# Fitting a Helical Minibinder to Phospholipase A2

The target was a tetrapod phospholipase A2, from a family of enzymes that cleave phospholipids.

Target sequence: MELEIFLMFFLCGCLNGDPGRSQARQKRGIFELPKAIECGTGRAAVLYLNYGCYCGLGGKGRPVDYTDWCCYKHDSCYGIAERCGCHPHFNSYKWKCVNRTVICEPTNDVCQNRACKCDKDLARCLQKAPYKVKHFWYPDSSCVA

The starting binder had 72 residues: NLEDLELYLEKMEKAKKEAAEWIKKYMESGTKDPKLKEKYETYVAYLTEIVAYLPDLKEEIAEARAEEAAKQ

Predicted structure:
């Protein structure tokens, strides 16, 4: 009971913290993330640089559309991994693209597995989302809470 | 659809110009702020990707314009 509560508290504690959130998304997962996005969407990953308020550099405000919501969730996923001691933007992981689906191949490295899961979920989310050119390279001043 | 492609080009050229101008100002400032250094690294990566993509986009636009002209 107390050990299980302790473990749940640490896992929940990773979810409750927000001590450096604004910096985590400035660095790309430069090895895997662009390819995962291209796998899921069929679009060049460059089209997601500074899309809306959350795709690209870390953000603020309300996501501007469903595509931006996908990026918001991905930023949150990376934030959780960072609070738990991972560096998901630098993690290399094993995966393959099968029929527009990211298939993660697990390793003994929990952080690599977390990074792959975050990127897989993003690719699937973006696959279902419409893309609007007007939100590409979106003004930072338009992102208000 | 040619209209969307031309809008992409306009926005990509704007992004290229703005990222390059920001990088220049950062380099001239001499700042050691780690937040600004991270943004610099990100904007260098953005600029690299945009420059690599622009020729492909311009070629796609040229092909779309040729198809449009051939219909007339």
């Amino acid at each position: 009971m107390e050990l299980e509560i302790f473990l749940m508290f640490f896992l929940c504690g990773c979810l409750n913290g927000d001590p450096g959130r604004s910096q985590a998304r400035q660095k790309r997962g430069i090895f895997e993330l662009p390819k995962a996005i291209e796998c899921g969407t069929g679009r060049a990953a460059v089209l997601y640089l500074n899309y809306g308020c959350y795709c690209g550099l870390g953000g603020k405000g309300r996501p501007v559309d469903y595509t931006d919501w996908c990026c918001y969730k991905h930023d949150s996923c990376y934030g959780i991994a960072e609070r738990c001691g991972c560096h998901p933007h630098f993690n290399s992981y094993k995966w393959k693209c099968v029929n527009r689906t990211v298939i993660c191949e697990p390793t003994n490295d929990v952080c690599q597995n977390r990074a792959c899961k975050c990127d897989k979920d993003l690719a699937r989310c973006l696959q279902k989302a419409p893309y609007k050119v007007k939100h590409f390279w979106y003004p930072d001043s338009s992102c208000v809470a | 659809n040619l209209e969307d492609l031309e809008l992409y080009l306009e926005k990509m050229e704007k992004a290229k110009k703005e990222a390059a101008e920001w990088i220049k100002k950062y380099m001239e400032s001499g700042t050691k702020d780690p937040k600004l250094k991270e943004k610099y690294e990100t904007y260098v990566a953005y600029l690299t990707e945009i420059v690599a993509y622009l020729p492909d986009l311009k070629e796609e636009i040229a092909e779309a314009r040729a198809e449009e002209a051939a219909k007339q």

The site on the target combined helical residues (Val46, Leu47, Val133, Lys134) with loop residues (Lys27, Ala44, Leu49, Asn50, Leu57, Phe136, Trp137). All structures and binding outcomes here were computed, and none came from an experiment. Every swap refers to a position in the binder.

## 1. Y8L/A15L/E49P

In the binder's first helix, Tyr8 lay against the target's Leu47, Tyr131 and Val133, and Ala15 against Trp137. In its second, Glu49 touched target Val46. The variant tied with the starting design on predicted affinity and was set aside.

Leu8 traded the target's Tyr131 for Phe136, which Leu15 also reached, while Pro49 only grazed Val46. Binder Glu18 and Tyr46 lost hydrogen bonds, perhaps offsetting the new nonpolar contacts.

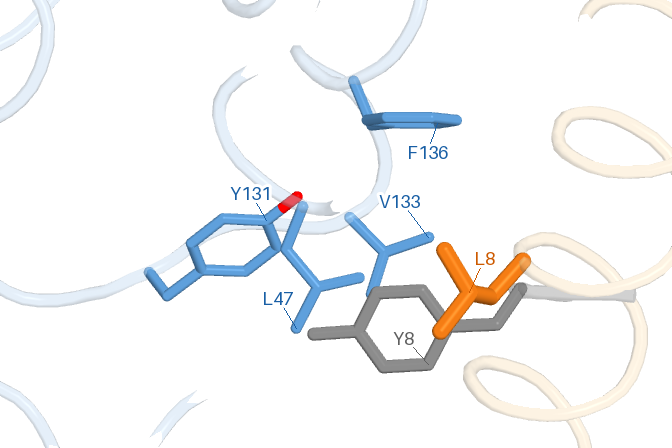
Y8L among target Leu47, Tyr131, Val133 and Phe136, with the old side chain gray, the new one orange and the target's residues blue. The close-ups each come from a single predicted structure, whose polar contacts are dashed; the text follows the consensus of the predictions, so the two can differ.

## 2. A19L/E49A

Ala19, in the first helix, touched the target's Trp137, and Glu49 rested on its Val46. The double swap was predicted to enhance affinity, and this became the best design so far.

Both positions kept their partners, and binder Asp4 gained contact with target Val133. Leucine may have covered the indole ring better, and alanine may have suited a valine neighbor better than a carboxylate did. Neither swap was tested alone.

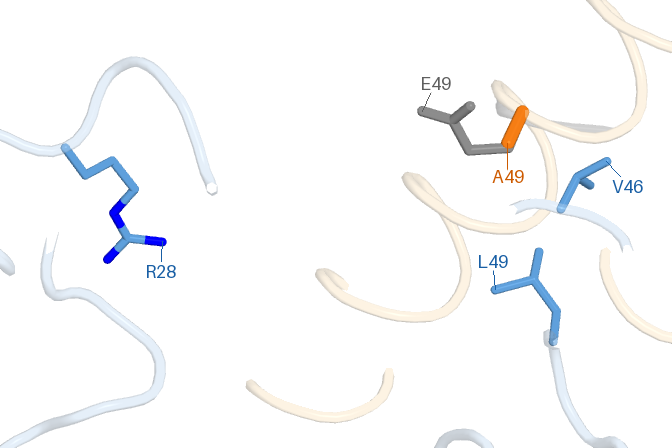
E49A beside target Arg28, Val46 and Leu49.

## 3. D4V/K11E/K39W

Binder Asp4 touched target Val133, and Lys39, in the second helix, brushed Leu57. Lys11 lay along the target's Val133, Lys134 and Phe136, hydrogen-bonding to the backbone of the last two. In the model, the variant appeared to underperform the best design so far by a wide margin.

No reliable binding arrangement emerged. Glutamate cannot donate hydrogen bonds as lysine does, a plausible cause, although the other swaps may have contributed.

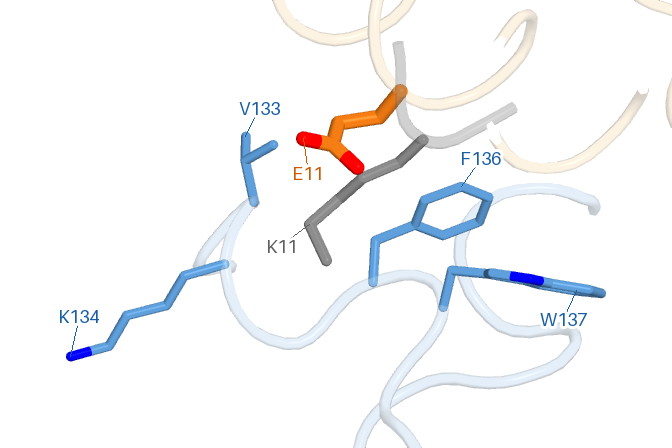
K11E with target Val133, Lys134, Phe136 and Trp137.

## 4. A15G/T31S/Y46E

Ala15 touched target Trp137, while Thr31, in a binder loop, had no lasting partner. Tyr46, in the second helix, met the target's Leu49 and Trp137 and hydrogen-bonded to the Leu57 backbone. The variant was expected to bind about as tightly as the best design so far and was not kept.

The binder sat differently, with none of the new residues in steady contact. The contacts did not explain the tie.

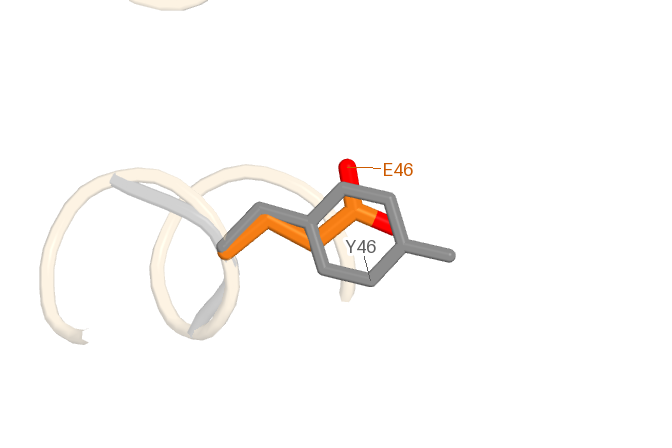
Y46E, with no target residue near enough to be drawn.

## 5. K11R/T42V

Lys11 bonded to the target backbone at Lys134 and Phe136, and Thr42, in the second helix, leaned on target Leu57. According to the model, the pair likely diminished binding.

Val42 kept its partner. Arg11 preserved both hydrogen bonds but no longer lay along Val133 and Lys134, and binder Tyr46 lost Trp137. New contacts from binder Glu38 and Ile50 apparently did not compensate, suggesting that side-chain fit mattered as well as charge.

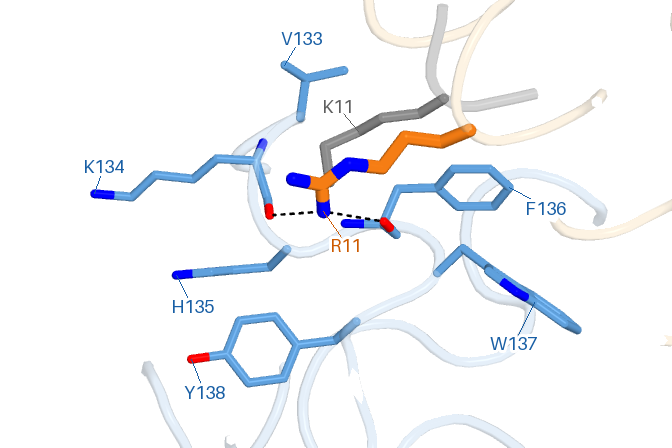
K11R beside the target stretch from Val133 to Tyr138.

## 6. D4E/E18L/I50T

Binder Asp4 touched target Val133, Glu18 hydrogen-bonded to Trp137, and Ile50 skimmed Val46 and Leu49. These swaps made for a worse predicted binder.

The binder shifted, and none of the three positions held a steady contact. Leucine cannot accept a hydrogen bond from the indole NH, which may have loosened the original arrangement.

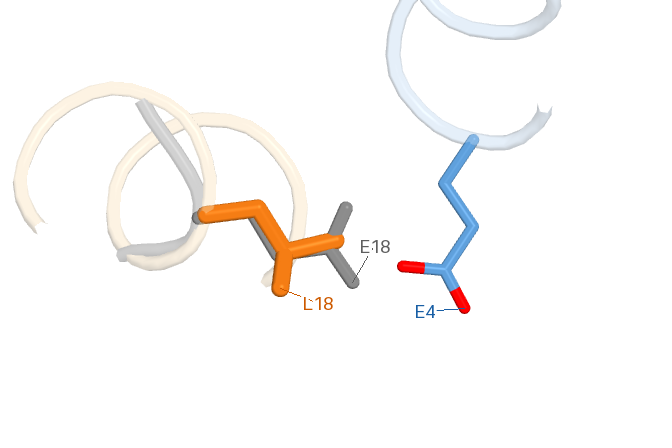
E18L near target Glu4.

## 7. L7F/A15F/I50A

Binder Leu7 rested on target Val133 and Ala15 on Trp137, while Ile50 lightly touched Val46 and Leu49. Against the best design so far, the variant lost heavily on predicted affinity.

The model could not place it with confidence. Two added rings may have crowded the first helix's binding face, particularly where only a methyl group had faced the tryptophan.

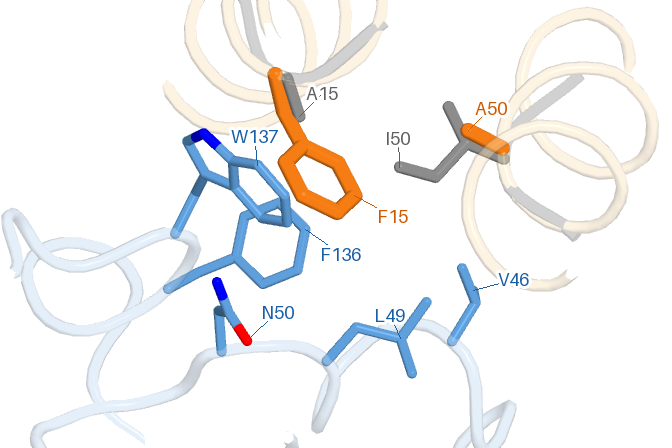
A15F and I50A with target Val46, Leu49, Asn50, Phe136 and Trp137.

## 8. L7M/Y8D

Binder Leu7 and Tyr8 shared the target's Val133, with Tyr8 also covering Leu47 and Tyr131. The change was predicted to reduce affinity.

Met7 held its contact, but Asp8 retained only Val133, and binder Lys11 lost its bond to the Lys134 backbone. A short, charged side chain was probably poor cover for this hydrophobic patch.

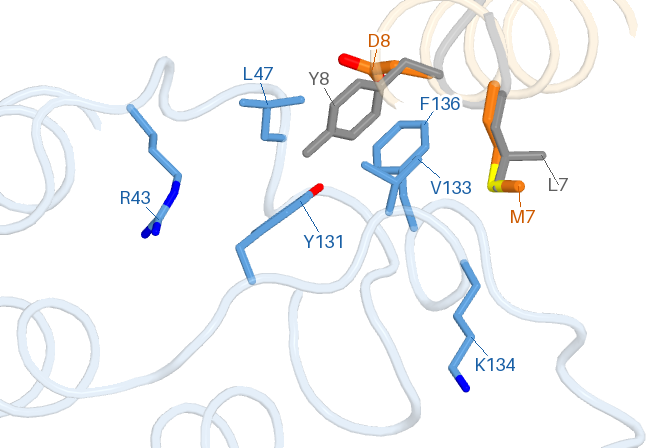
Y8D and L7M with target Arg43, Leu47, Tyr131, Val133, Lys134 and Phe136.

## 9. A15G/Y46L

Binder Ala15 and Tyr46 both touched target Trp137, and Tyr46 also reached Leu49 and the Leu57 backbone. With these swaps, the modelled binder appeared to fall far short of the best design so far.

No dependable complex was found. Gly15 had been tolerated in step 4, albeit in another orientation, so suspicion fell on Leu46, which is branched and lacks a polar tip.

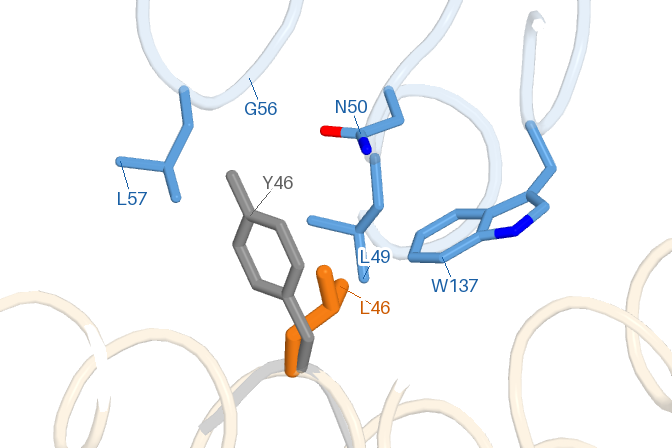
Y46L with target Leu49, Asn50, Gly56, Leu57 and Trp137.

## 10. L7V/A15V

Binder Leu7 contacted target Val133, and Ala15 contacted Trp137. With valine at both positions, the binder was expected to bind far less tightly.

Its placement was uncertain. Valine branches close to the backbone and favors helices less than leucine or alanine, so the pair may have unsettled the first helix or its fit.

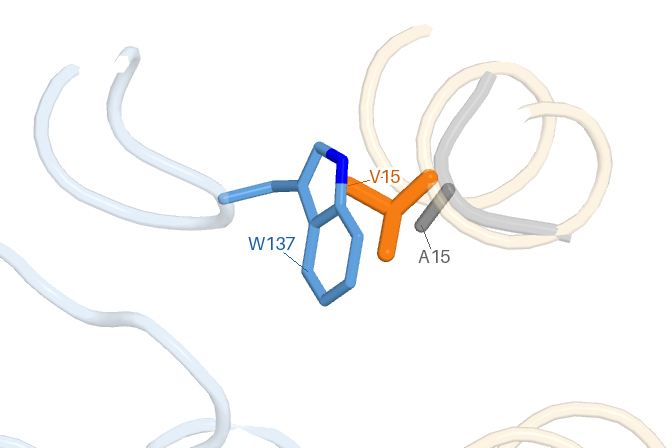
A15V beside target Trp137.

## 11. A15F/Y46L

Ala15 and Tyr46 approached the target's Trp137 from different binder helices. From what the model indicated, replacing them likely diminished binding greatly.

The binder moved to another surface, where Phe15 met the target's Leu3 and Leu7, and Leu46 also met that Leu7. These hydrophobic contacts seemed a poor substitute for the original site.

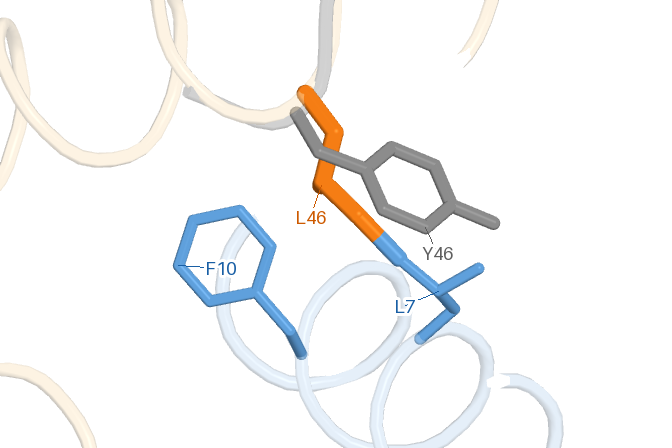
Y46L with target Leu7 and Phe10.

## 12. Y8E/E18S

Binder Tyr8 covered the target's Leu47, Tyr131 and Val133, and Glu18 bonded to Trp137. The swaps yielded a worse binder in the prediction.

Glu8 kept only Leu47, and Ser18 scarcely reached Trp137. As in step 8, an acid at position 8 coincided with the loss of binder Lys11's bond to target Lys134, hinting that the two positions worked together.

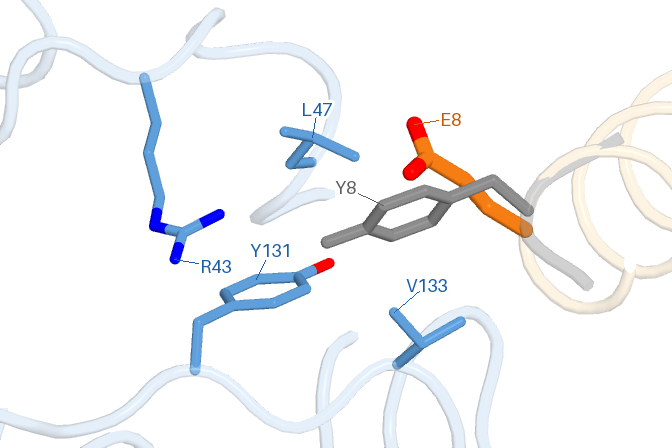
Y8E among target Arg43, Leu47, Tyr131 and Val133.

## 13. Y8L/A15G/Y46Q

Binder Tyr8 lay on the target's Leu47, Tyr131 and Val133, Ala15 on Trp137, and Tyr46 against Leu49, Trp137 and the Leu57 backbone. The variant won by a large margin on predicted affinity and became the best design so far.

Leu8 nestled against the target's Leu47, Val133 and Phe136. Gly15 only brushed Trp137, Gln46 kept Leu49, and binder Ile50 now met Trp137. Smaller side chains may have let the helices settle around the tryptophan. Leu8 and Gly15 had each appeared before without a gain, and Gln46 was never tested alone, so the credit belonged to the combination.

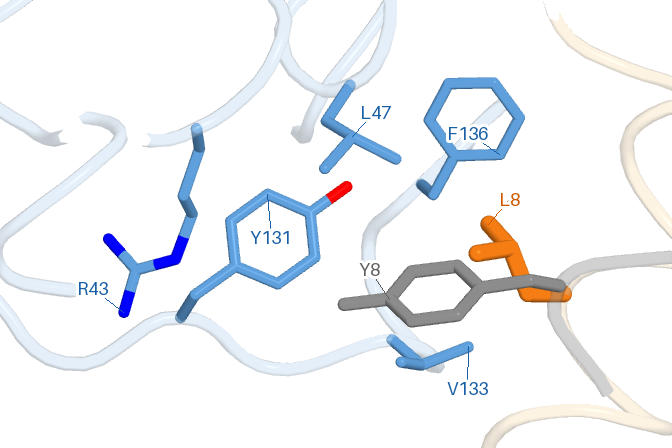
Y8L among target Arg43, Leu47, Tyr131, Val133 and Phe136.

## 14. L8A/E18K/I50P

Binder Leu8 filled the target's Leu47, Val133 and Phe136 patch, while Glu18 bonded to Trp137 and Ile50 pressed against it. This change was predicted to reduce affinity sharply.

No convincing complex formed in the model. Each swap was a possible cause: alanine offers less nonpolar surface, lysine cannot accept the indole's hydrogen bond, and proline disrupts helices.

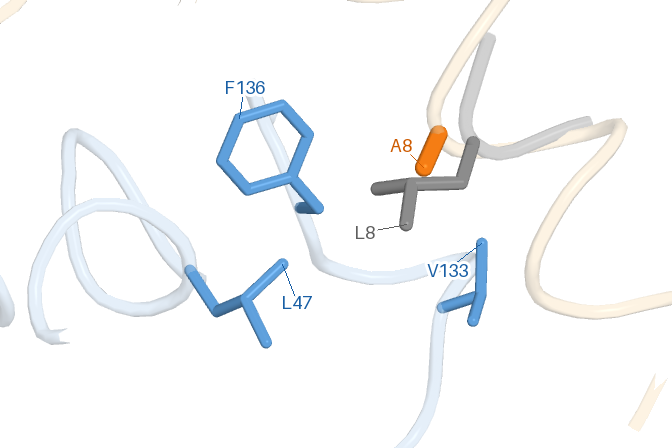
L8A with target Leu47, Val133 and Phe136.

## 15. E21D/A45D/A66K

Glu21, in the binder's first helix, and Ala45 and Ala66, in its second, had no steady target partners. The modelled variant appeared to match the best design so far and was not carried forward.

Asp45 merely grazed target Arg28, and binder Thr42 regained Leu57. The swapped positions were probably too peripheral to matter much.

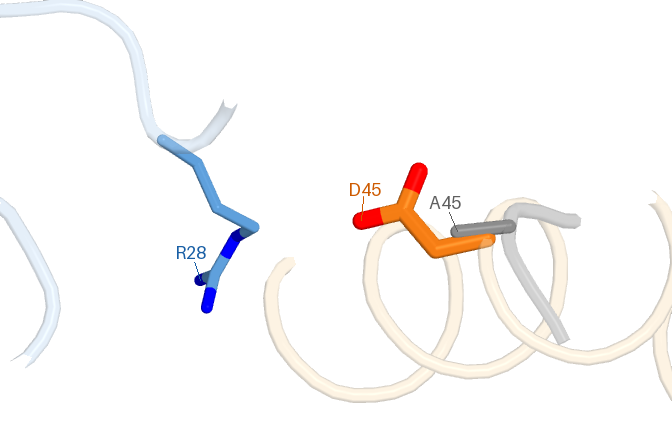
A45D near target Arg28.

## 16. K11D/Q46E

Binder Lys11 bonded to the target backbone at Lys134 and Phe136, and Gln46 rested on Leu49. With two acids in their place, the binder was expected to bind much less tightly.

It adopted another orientation, with neither acid in steady contact. Glu46 had accompanied a tie in step 4, so the loss of Lys11's hydrogen bonds seemed the likelier cause.

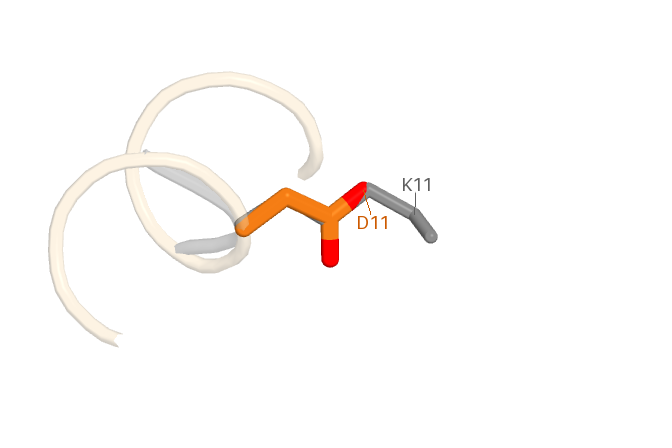
K11D, with no target residue near enough to be drawn.

## What the target asked of a binder

The best design overall came from step 13 and carried Y8L/A15G/A19L/Y46Q/E49A. It was predicted to bind far better than the start, through a confidently modelled interface.

Final sequence: NLEDLELLLEKMEKGKKELAEWIKKYMESGTKDPKLKEKYETYVAQLTAIVAYLPDLKEEIAEARAEEAAKQ

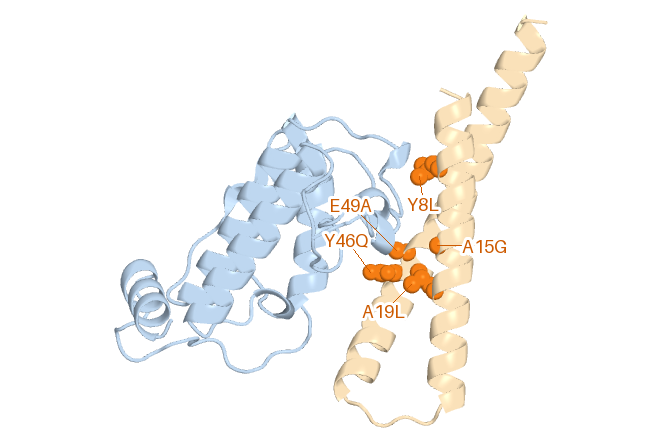
The final complex, with the target pale blue, the binder pale orange and side chains that differ from the start as orange spheres.

The predictions favored nonpolar cover for the target's hydrophobic patches. Binder Leu7 and Leu8 met Val133, with Leu8 extending to Leu47 and Phe136. Binder Met12, Ala49 and Tyr53 surrounded target Val46, and Leu19 and Ile50 flanked Trp137, with a small residue at position 15.

They also favored a few well-placed polar groups on the binder: Lys11 donating to the target backbone at Lys134 and Phe136, Glu18 accepting from Trp137, and neutral Gln46 beside Leu49. Binder Glu41, never varied, formed a salt bridge with target Lys27.

The predictions argued against acids at binder positions 8 and 11, replacement of Glu18 or Ile50, phenylalanine or valine at 7 and 15, and leucine at 46. Because every step combined swaps, these preferences remained inferences.